User: The target is an HTH merR-type domain-containing protein from Xanthomonadaceae.

Target sequence: MKIGQLARAVGCNAQSIRHYESLGLLPPSQRTPTGHRRYGEEDLARLLRVRRARRQGLSLTEIRALLWTEAAPAGDDGQG

Starting nanobody, numbered sequentially along the chain: QVQLQESGGGSVQPGGSLTLSCAASGYLDDDAIMGWFRQAPGKENEGVAAIATKTGFTTYADSVKGRFTISRDNAKDTVYLRMNSLKPEDTAIYYCASQQYDPSLGGPTKYWGQGTQVTVSS

Predicted starting complex, target first:
């Protein structure tokens, strides 16, 4: 999905998505041959977890620590 | 720049215990993350435990919860991983890591140690 679609699905704006990327809360986005950023369902799931943790009062650093130890099911996705 | 030095790896029987240490030298931001990753043969790198240095917030991978404990010595910028009830599946190279904002690199940057081998076998 494009950055605007991801932002709407999360309930934020594209600037917030780029900010989260710069803070290491998302992996580097994939780009199309024309240079546009692309996002998948794993990015949506991660951002929804980030939003929940923020509502619970965790700092961005604490959320980054959580993300270090979260095993994403994507480890099963040996298909590329 | 931050430099990380691990120690405490070795061989142990299943059910045994080891404690890993990671000493940070150089500049460590007061609002940083320190923690441990591991890589087993033929497996992807896996986060094991992390601590947020400012607040002491800790988190663990589900595979090690209740068996491993991360702690920090505030006076020496040293992080410990106490590993109890070790299993053969815990066999891996364990890497200390830190992450902090580096303005010269334009964002949060991870720093890695050289790794220490932990082997659990009967």
């Amino acid at each position: 999905m494009k950055i605007g679609q991801l932002a709407r699905a999360v309930g934020c704006n594209a600037q917030s998505i780029r900010h989260y990327e710069s803070l290491g809360l998302l992996p580097p986005s994939q780009r199309t041959p024309t240079g546009h950023r692309r996002y998948g369902e794993e990015d949506l799931a991660r951002l929804l977890r980030v939003r929940r943790a923020r509502r619970q009062g965790l700092s961005l650093t604490e959320i980054r620590a959580l993300l270090w130890t979260e095993a994403a099911p994507a480890g099963d996705d040996g298909q590329g | 720049q931050v430099q990380l030095q691990e120690s405490g790896g070795g061989s142990v029987q299943p059910g045994g215990s080891l404690t890993l240490s990671c000493a940070a030298s150089g500049y460590l931001d007061d609002d940083a993350i320190m923690g441990w990753f591991r890589q087993a043969p033929g497996k992807e790198n896996e986060g094991v435990a992390a601590i947020a240095t400012k607040t002491g917030f800790t988190t663990y991978a589900d595979s090690v919860k209740g068996r491993f404990t991360i702690s920090r010595d505030n006076a020496k910028d040293t992080v410990y991983l106490r590993m109890n009830s070790l299993k053969p599946e815990d066999t891996a190279i364990y890497y200390c890591a830190s992450q902090q904002y580096d303005p010269s690199l334009g964002g949060p940057t991870k720093y890695w140690g050289q790794g220490t081998q932990v082997t659990v076998s009967s």

Advisor: Every structure and binding effect here is predicted from computer models of the interface, not measured.

User: The first step swaps G107H and P108A in CDR3. Is this variant a stronger binder than its parent, the best design so far?

Advisor: Yes, it is predicted to be stronger, and it becomes the parent. G107 only grazes target S22, whereas histidine has a ring to rest against target P28. A108 keeps the proline's contact with target L23 and forms a backbone hydrogen bond with target E21. Alanine offers a backbone NH that proline lacks, which may help, though either swap could supply the gain.

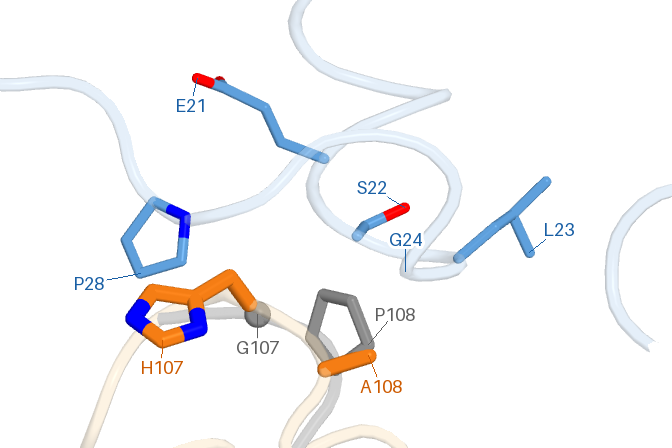
G107H and P108A near target E21, L23 and P28, with the old binder laid onto the new pose, old side chains gray, new ones orange and target residues blue. Dashes in these pictures mark polar contacts in a single prediction; the description keeps to bonds found in a majority of the models.

User: Characterise the effect of G35S in CDR1 with S98G in CDR3.

Advisor: Unfavourable: predicted binding suffers, so the parent stays. Both positions only brush target W68, before and after. Binder Q99 gains packing on W68, but binder A50 loses it, and binder T59 loses its hydrogen bond to target T69. The harm seems indirect.

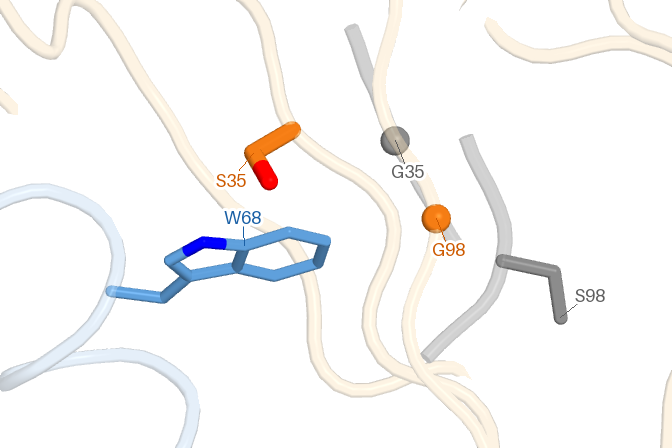
G35S and S98G beside target W68.

User: Is G35L with S98T a favourable change?

Advisor: No, it is predicted to be highly unfavourable and is dropped. The model cannot place this variant reliably, leaving no new contacts to read. Both swaps add bulk at the edge of target W68, so crowding is a possible cause.

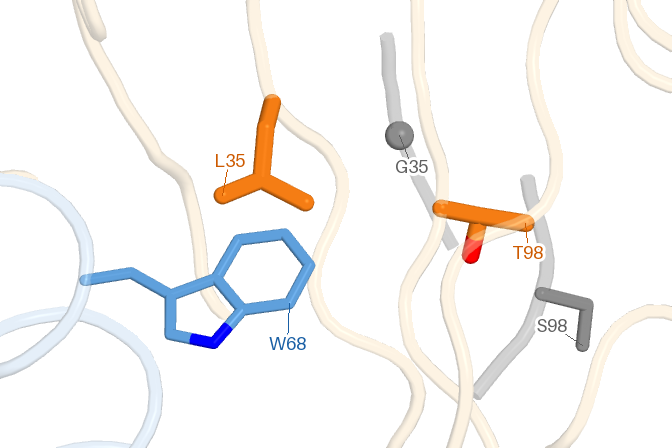
G35L and S98T beside target W68.

User: Suppose A52V in CDR2 and H107Q were present. Would the nanobody become a poorer binder?

Advisor: No, it is predicted to be about as good as before, and the parent is retained. A52 hardly reaches target T61, while the larger valine packs against T61 and E62. Q107 trades the histidine's contact with target P28 for S22. The swaps may each matter little, or they may cancel.

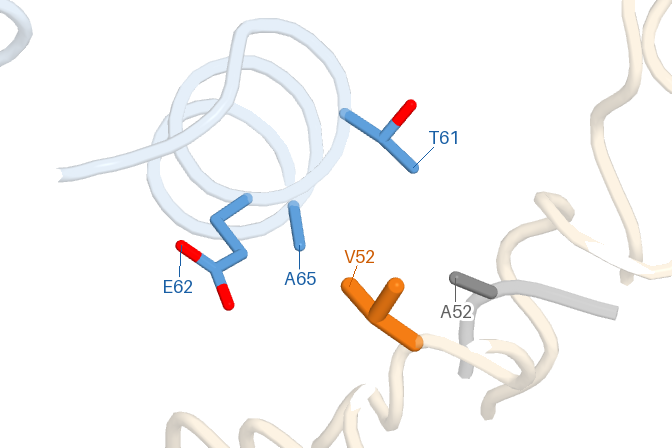
A52V beside target T61, E62 and A65.

User: Do A32V, T55L, F57Y and K110F, spread over all three CDRs, render the binder less effective?

Advisor: Yes, it is modelled as less effective, so none is kept. Positions 32 and 55 lose their faint contacts with target R64 and T61. Y57 lies against target E62, A65 and L66 just as phenylalanine does, and F110 meets target W68 as lysine does. The added bulk finds no new partners, although binder Q99 gains a hydrogen bond to the backbone of target G24. The contacts single out no culprit.

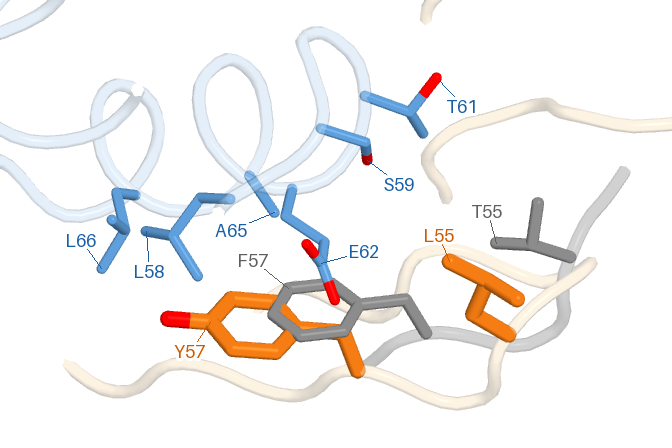
F57Y and T55L near target L58, T61, E62, A65 and L66.

User: Is the variant with I33Y, T55H, F57I and Y101S worse at binding than the parent?

Advisor: Yes, far worse by prediction, with no dependable binding geometry, and it is discarded. In the parent, I33 in CDR1 sits against target R64, A65 and W68, where tyrosine may be too large. The step also removes two aromatic rings: F57, on target E62, A65 and L66, and Y101 in CDR3, on target S22. Any of the four swaps could contribute.

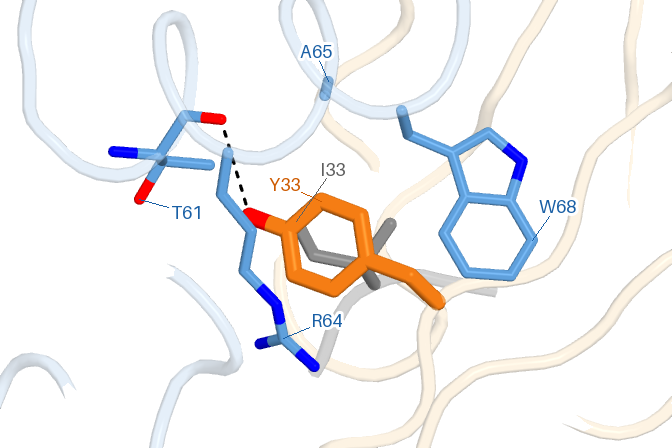
I33Y among target T61, R64, A65 and W68.

User: Is the variant with M34T in CDR1 and Y101G a stronger binder than the parent?

Advisor: No, it is predicted to be weaker, and the parent stands. Position 34 only skims target W68 either way. Y101 packs against target S22, but glycine merely grazes S22, L23 and R64, and binder K110 loses contact with W68. Removing the ring plausibly costs packing, though M34T could also disturb the nanobody's core.

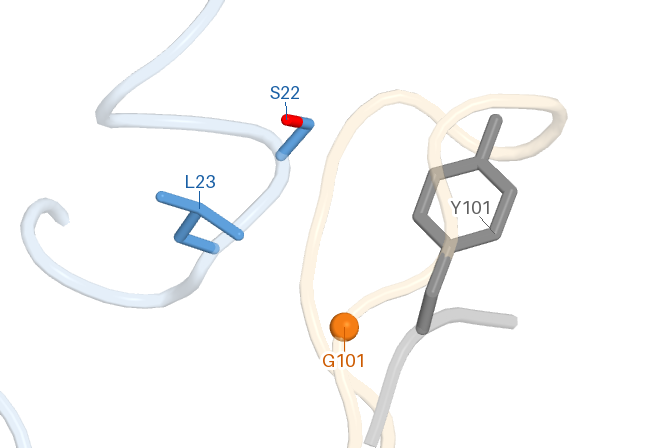
Y101G beside target S22 and L23.

User: Characterise the effect of I33N with T59P in CDR2.

Advisor: Favourable: predicted binding improves, making this the new parent. N33 keeps isoleucine's packing on target R64, A65 and W68, and its amide adds a hydrogen bond to R64. P59 gives up threonine's hydrogen bond to target T69 but lays its ring against A65, L66 and T69. Binder A52, F57 and Q99 also gain packing on target E62, L58 and W68 respectively, suggesting that the pair seats the whole face more closely.

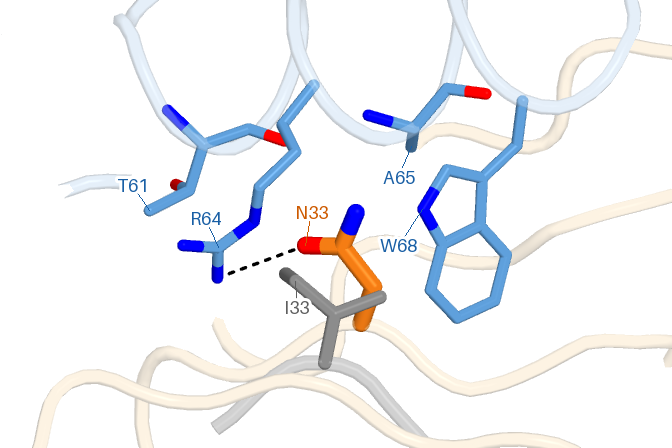
I33N among target T61, R64, A65 and W68.

User: Is G35N with F57P a favourable change?

Advisor: No, the prediction is strongly unfavourable, and neither swap is kept. No trustworthy complex emerges. Proline removes the ring that covers target L58 and E62 and may distort CDR2, while asparagine adds a side chain beside target W68, where there may be no room.

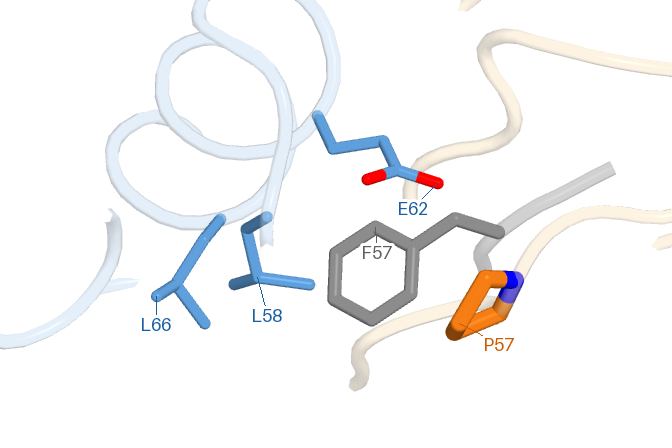
F57P near target L58, E62 and L66, with the variant laid onto the parent's pose.

User: Suppose N33V and P59T were present. Would this be a poorer binder?

Advisor: Yes, a much poorer one in the model, so the parent stays. Valine still touches target R64, A65 and W68, but its side chain cannot hydrogen-bond to R64. T59 restores the bond to target T69, evidently without compensating. Binder A52 and T55 also lose packing on target E62, and binder Q99 on R64. This fits a need for polarity at position 33, without isolating it.

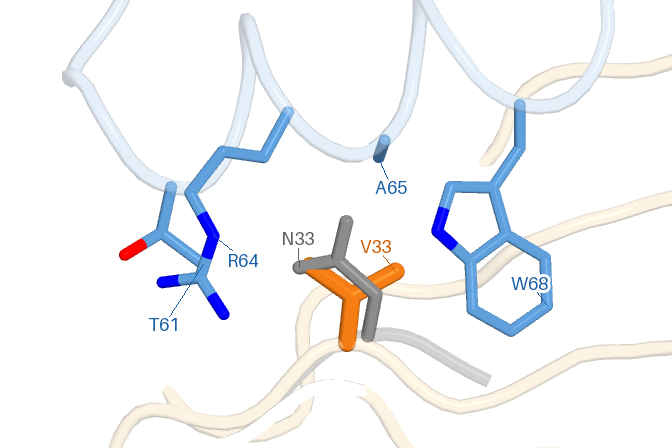
N33V among target T61, R64, A65 and W68.

User: Do T55Y and Q100Y, the latter in CDR3, render the binder less effective?

Advisor: Yes, it is predicted to be far less effective and is set aside. T55 hydrogen-bonds to target E62, whereas tyrosine spreads over S59, T61 and E62 without that bond. Y100 loses glutamine's slight contact with target R64. Binder N33 also loses packing on R64, Q99 its backbone hydrogen bond to R64, and F57 its contact with target L58. Touching more residues locally seems to disturb the fit elsewhere.

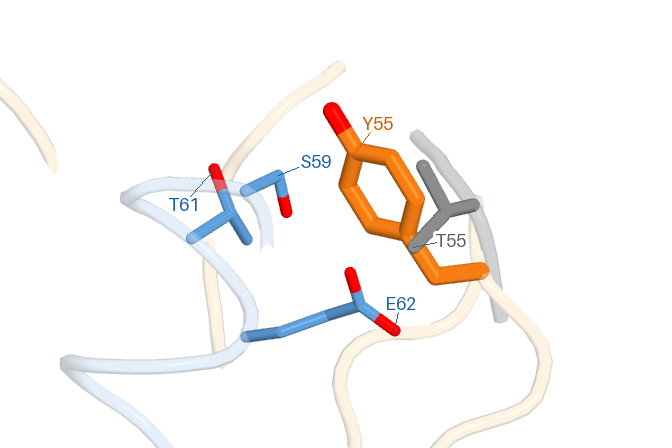
T55Y beside target S59, T61 and E62.

User: Is the variant with P59T and H107R worse at binding than the parent?

Advisor: Yes, it is computed to be worse and is not carried forward. T59 again exchanges packing on target T69 for a hydrogen bond. R107 rests on target S22, as histidine does in this parent. Binder N33 gains a bond to the backbone of target T61 but loses contact with A65, and binder Y101 leaves S22. With gains and losses mixed, the cause is unclear.

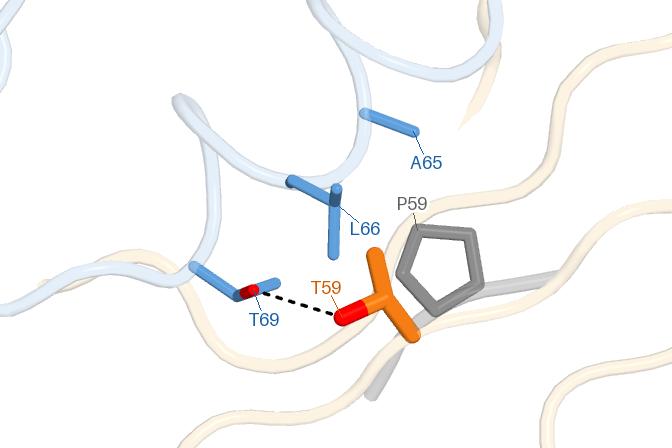
P59T beside target A65, L66 and T69.

User: Is the variant with A52Y and P59L a stronger binder than the parent?

Advisor: No, it is predicted to be much weaker, with no settled placement on the target, so the parent remains. A52 sits against target E62, and P59 against A65, L66 and T69. Both replacements are bigger and may push CDR2 off that helix.

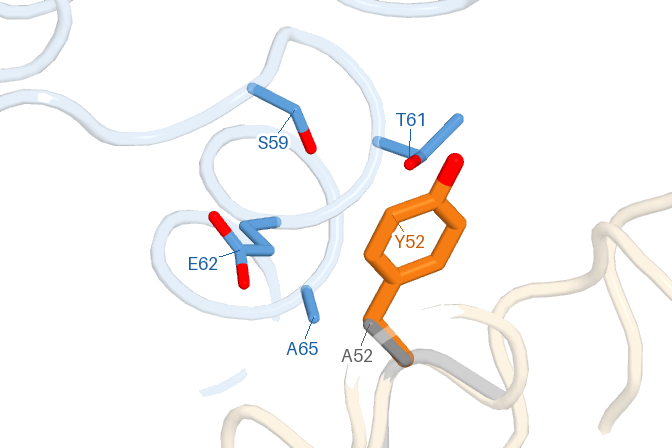
A52Y near target S59, T61, E62 and A65, with the variant laid onto the parent's pose.

User: Characterise the effect of P59T with Y101K.

Advisor: Unfavourable: modelled binding suffers, and both are dropped. T59 again hydrogen-bonds to target T69, while the flexible K101 finds no stable partner in place of tyrosine's contact with target S22. Every return to threonine so far accompanies a loss, suggesting that proline's shape or rigidity is worth more than that bond, though a second swap is always present.

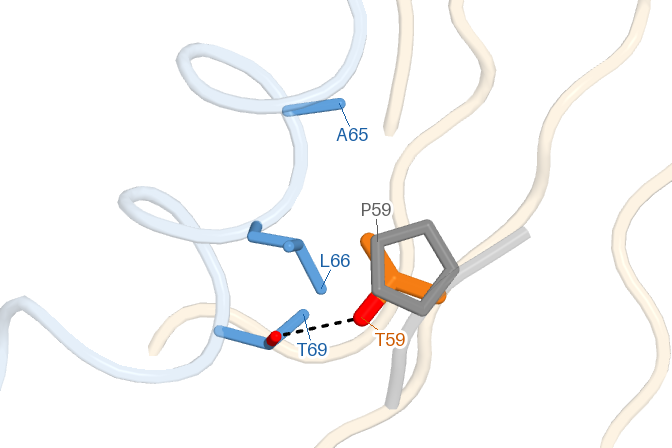
P59T near target A65, L66 and T69.

User: Is D29S in CDR1, with A52H, K54G and T55S in CDR2, a favourable change?

Advisor: Yes, it is predicted to be favourable, and all four enter the parent. A52 packs only on target E62, while histidine packs on both T61 and E62 and hydrogen-bonds to T61. S55 keeps the hydrogen bond to E62 but sheds threonine's packing, perhaps making room for the histidine. Positions 29 and 54 have no lasting target contact before or after. H52 is a plausible source of the gain, but it never appears alone.

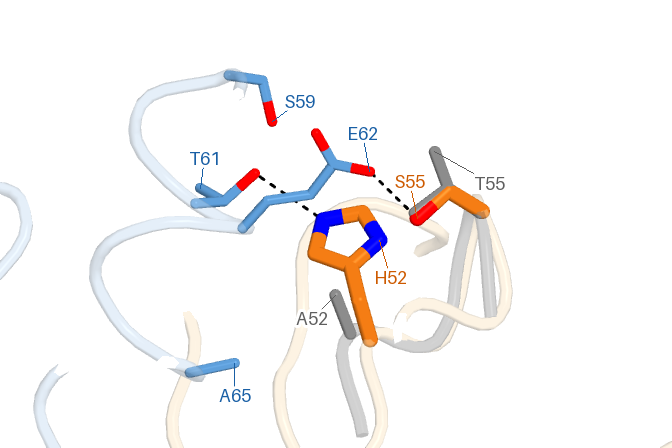
A52H and T55S beside target S59, T61, E62 and A65.

User: Suppose G35V and Q99E were present. Would the nanobody become a poorer binder?

Advisor: Yes, it is predicted to be far poorer, and the parent is kept. E99 preserves glutamine's packing on target R64 and W68 and its hydrogen bond to W68, and forms a salt bridge with R64. But the binder shifts: the hydrogen bonds to R64 from binder D31, N33 and position 99's backbone all disappear, and V35 loses glycine's light contact with W68. The salt bridge may compete with that network, or valine may force the shift.

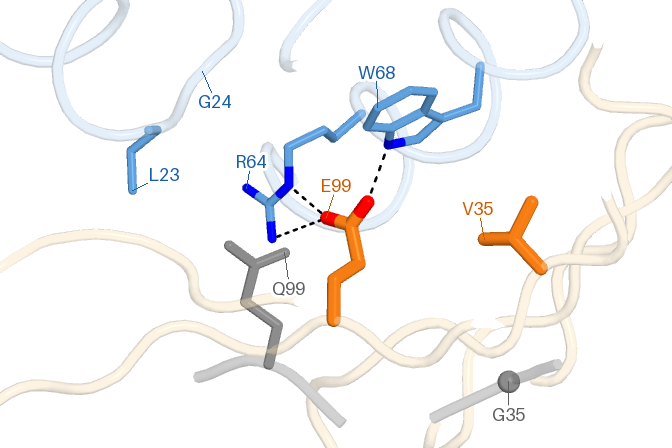
Q99E and G35V near target L23, G24, R64 and W68.

User: Which design is best overall?

Advisor: The one carrying D29S, I33N, A52H, K54G, T55S, T59P, G107H and P108A. It is predicted to bind far better than the start, with moderate confidence in the modelled interface.

Final sequence: QVQLQESGGGSVQPGGSLTLSCAASGYLSDDANMGWFRQAPGKENEGVAAIHTGSGFTPYADSVKGRFTISRDNAKDTVYLRMNSLKPEDTAIYYCASQQYDPSLGHATKYWGQGTQVTVSS

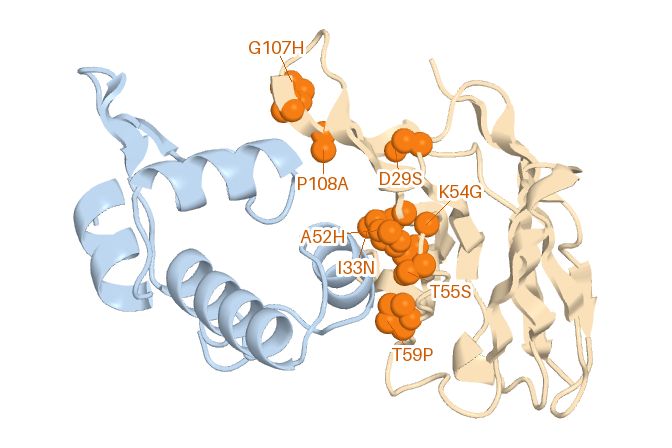
The whole final complex, with the target pale blue, the binder pale orange and side chains that differ from the start as orange spheres.

User: What does this target want from a binder?

Advisor: The predictions favour a close fit along the target's T61 to T69 helix. Target W68 is surrounded by binder N33, F37, A50, A97, Q99 and K110. Target R64 takes hydrogen bonds from N33 and through backbone contacts with D31 and Q99. Target T61 and E62 suit polar partners: D31, H52 and a small hydroxyl side chain at 55. An aromatic F57 and a compact P59 cover the target's L58, A65 and L66, while binder Y101, H107 and A108 hold target S22 and L23.

The predictions disfavour replacing binder G35, enlarging position 55, putting tyrosine at 33 or 52, removing the rings at 57 and 101, and trading away P59 or the bonds to target R64. Because swaps always come in groups, these are trends rather than isolated effects.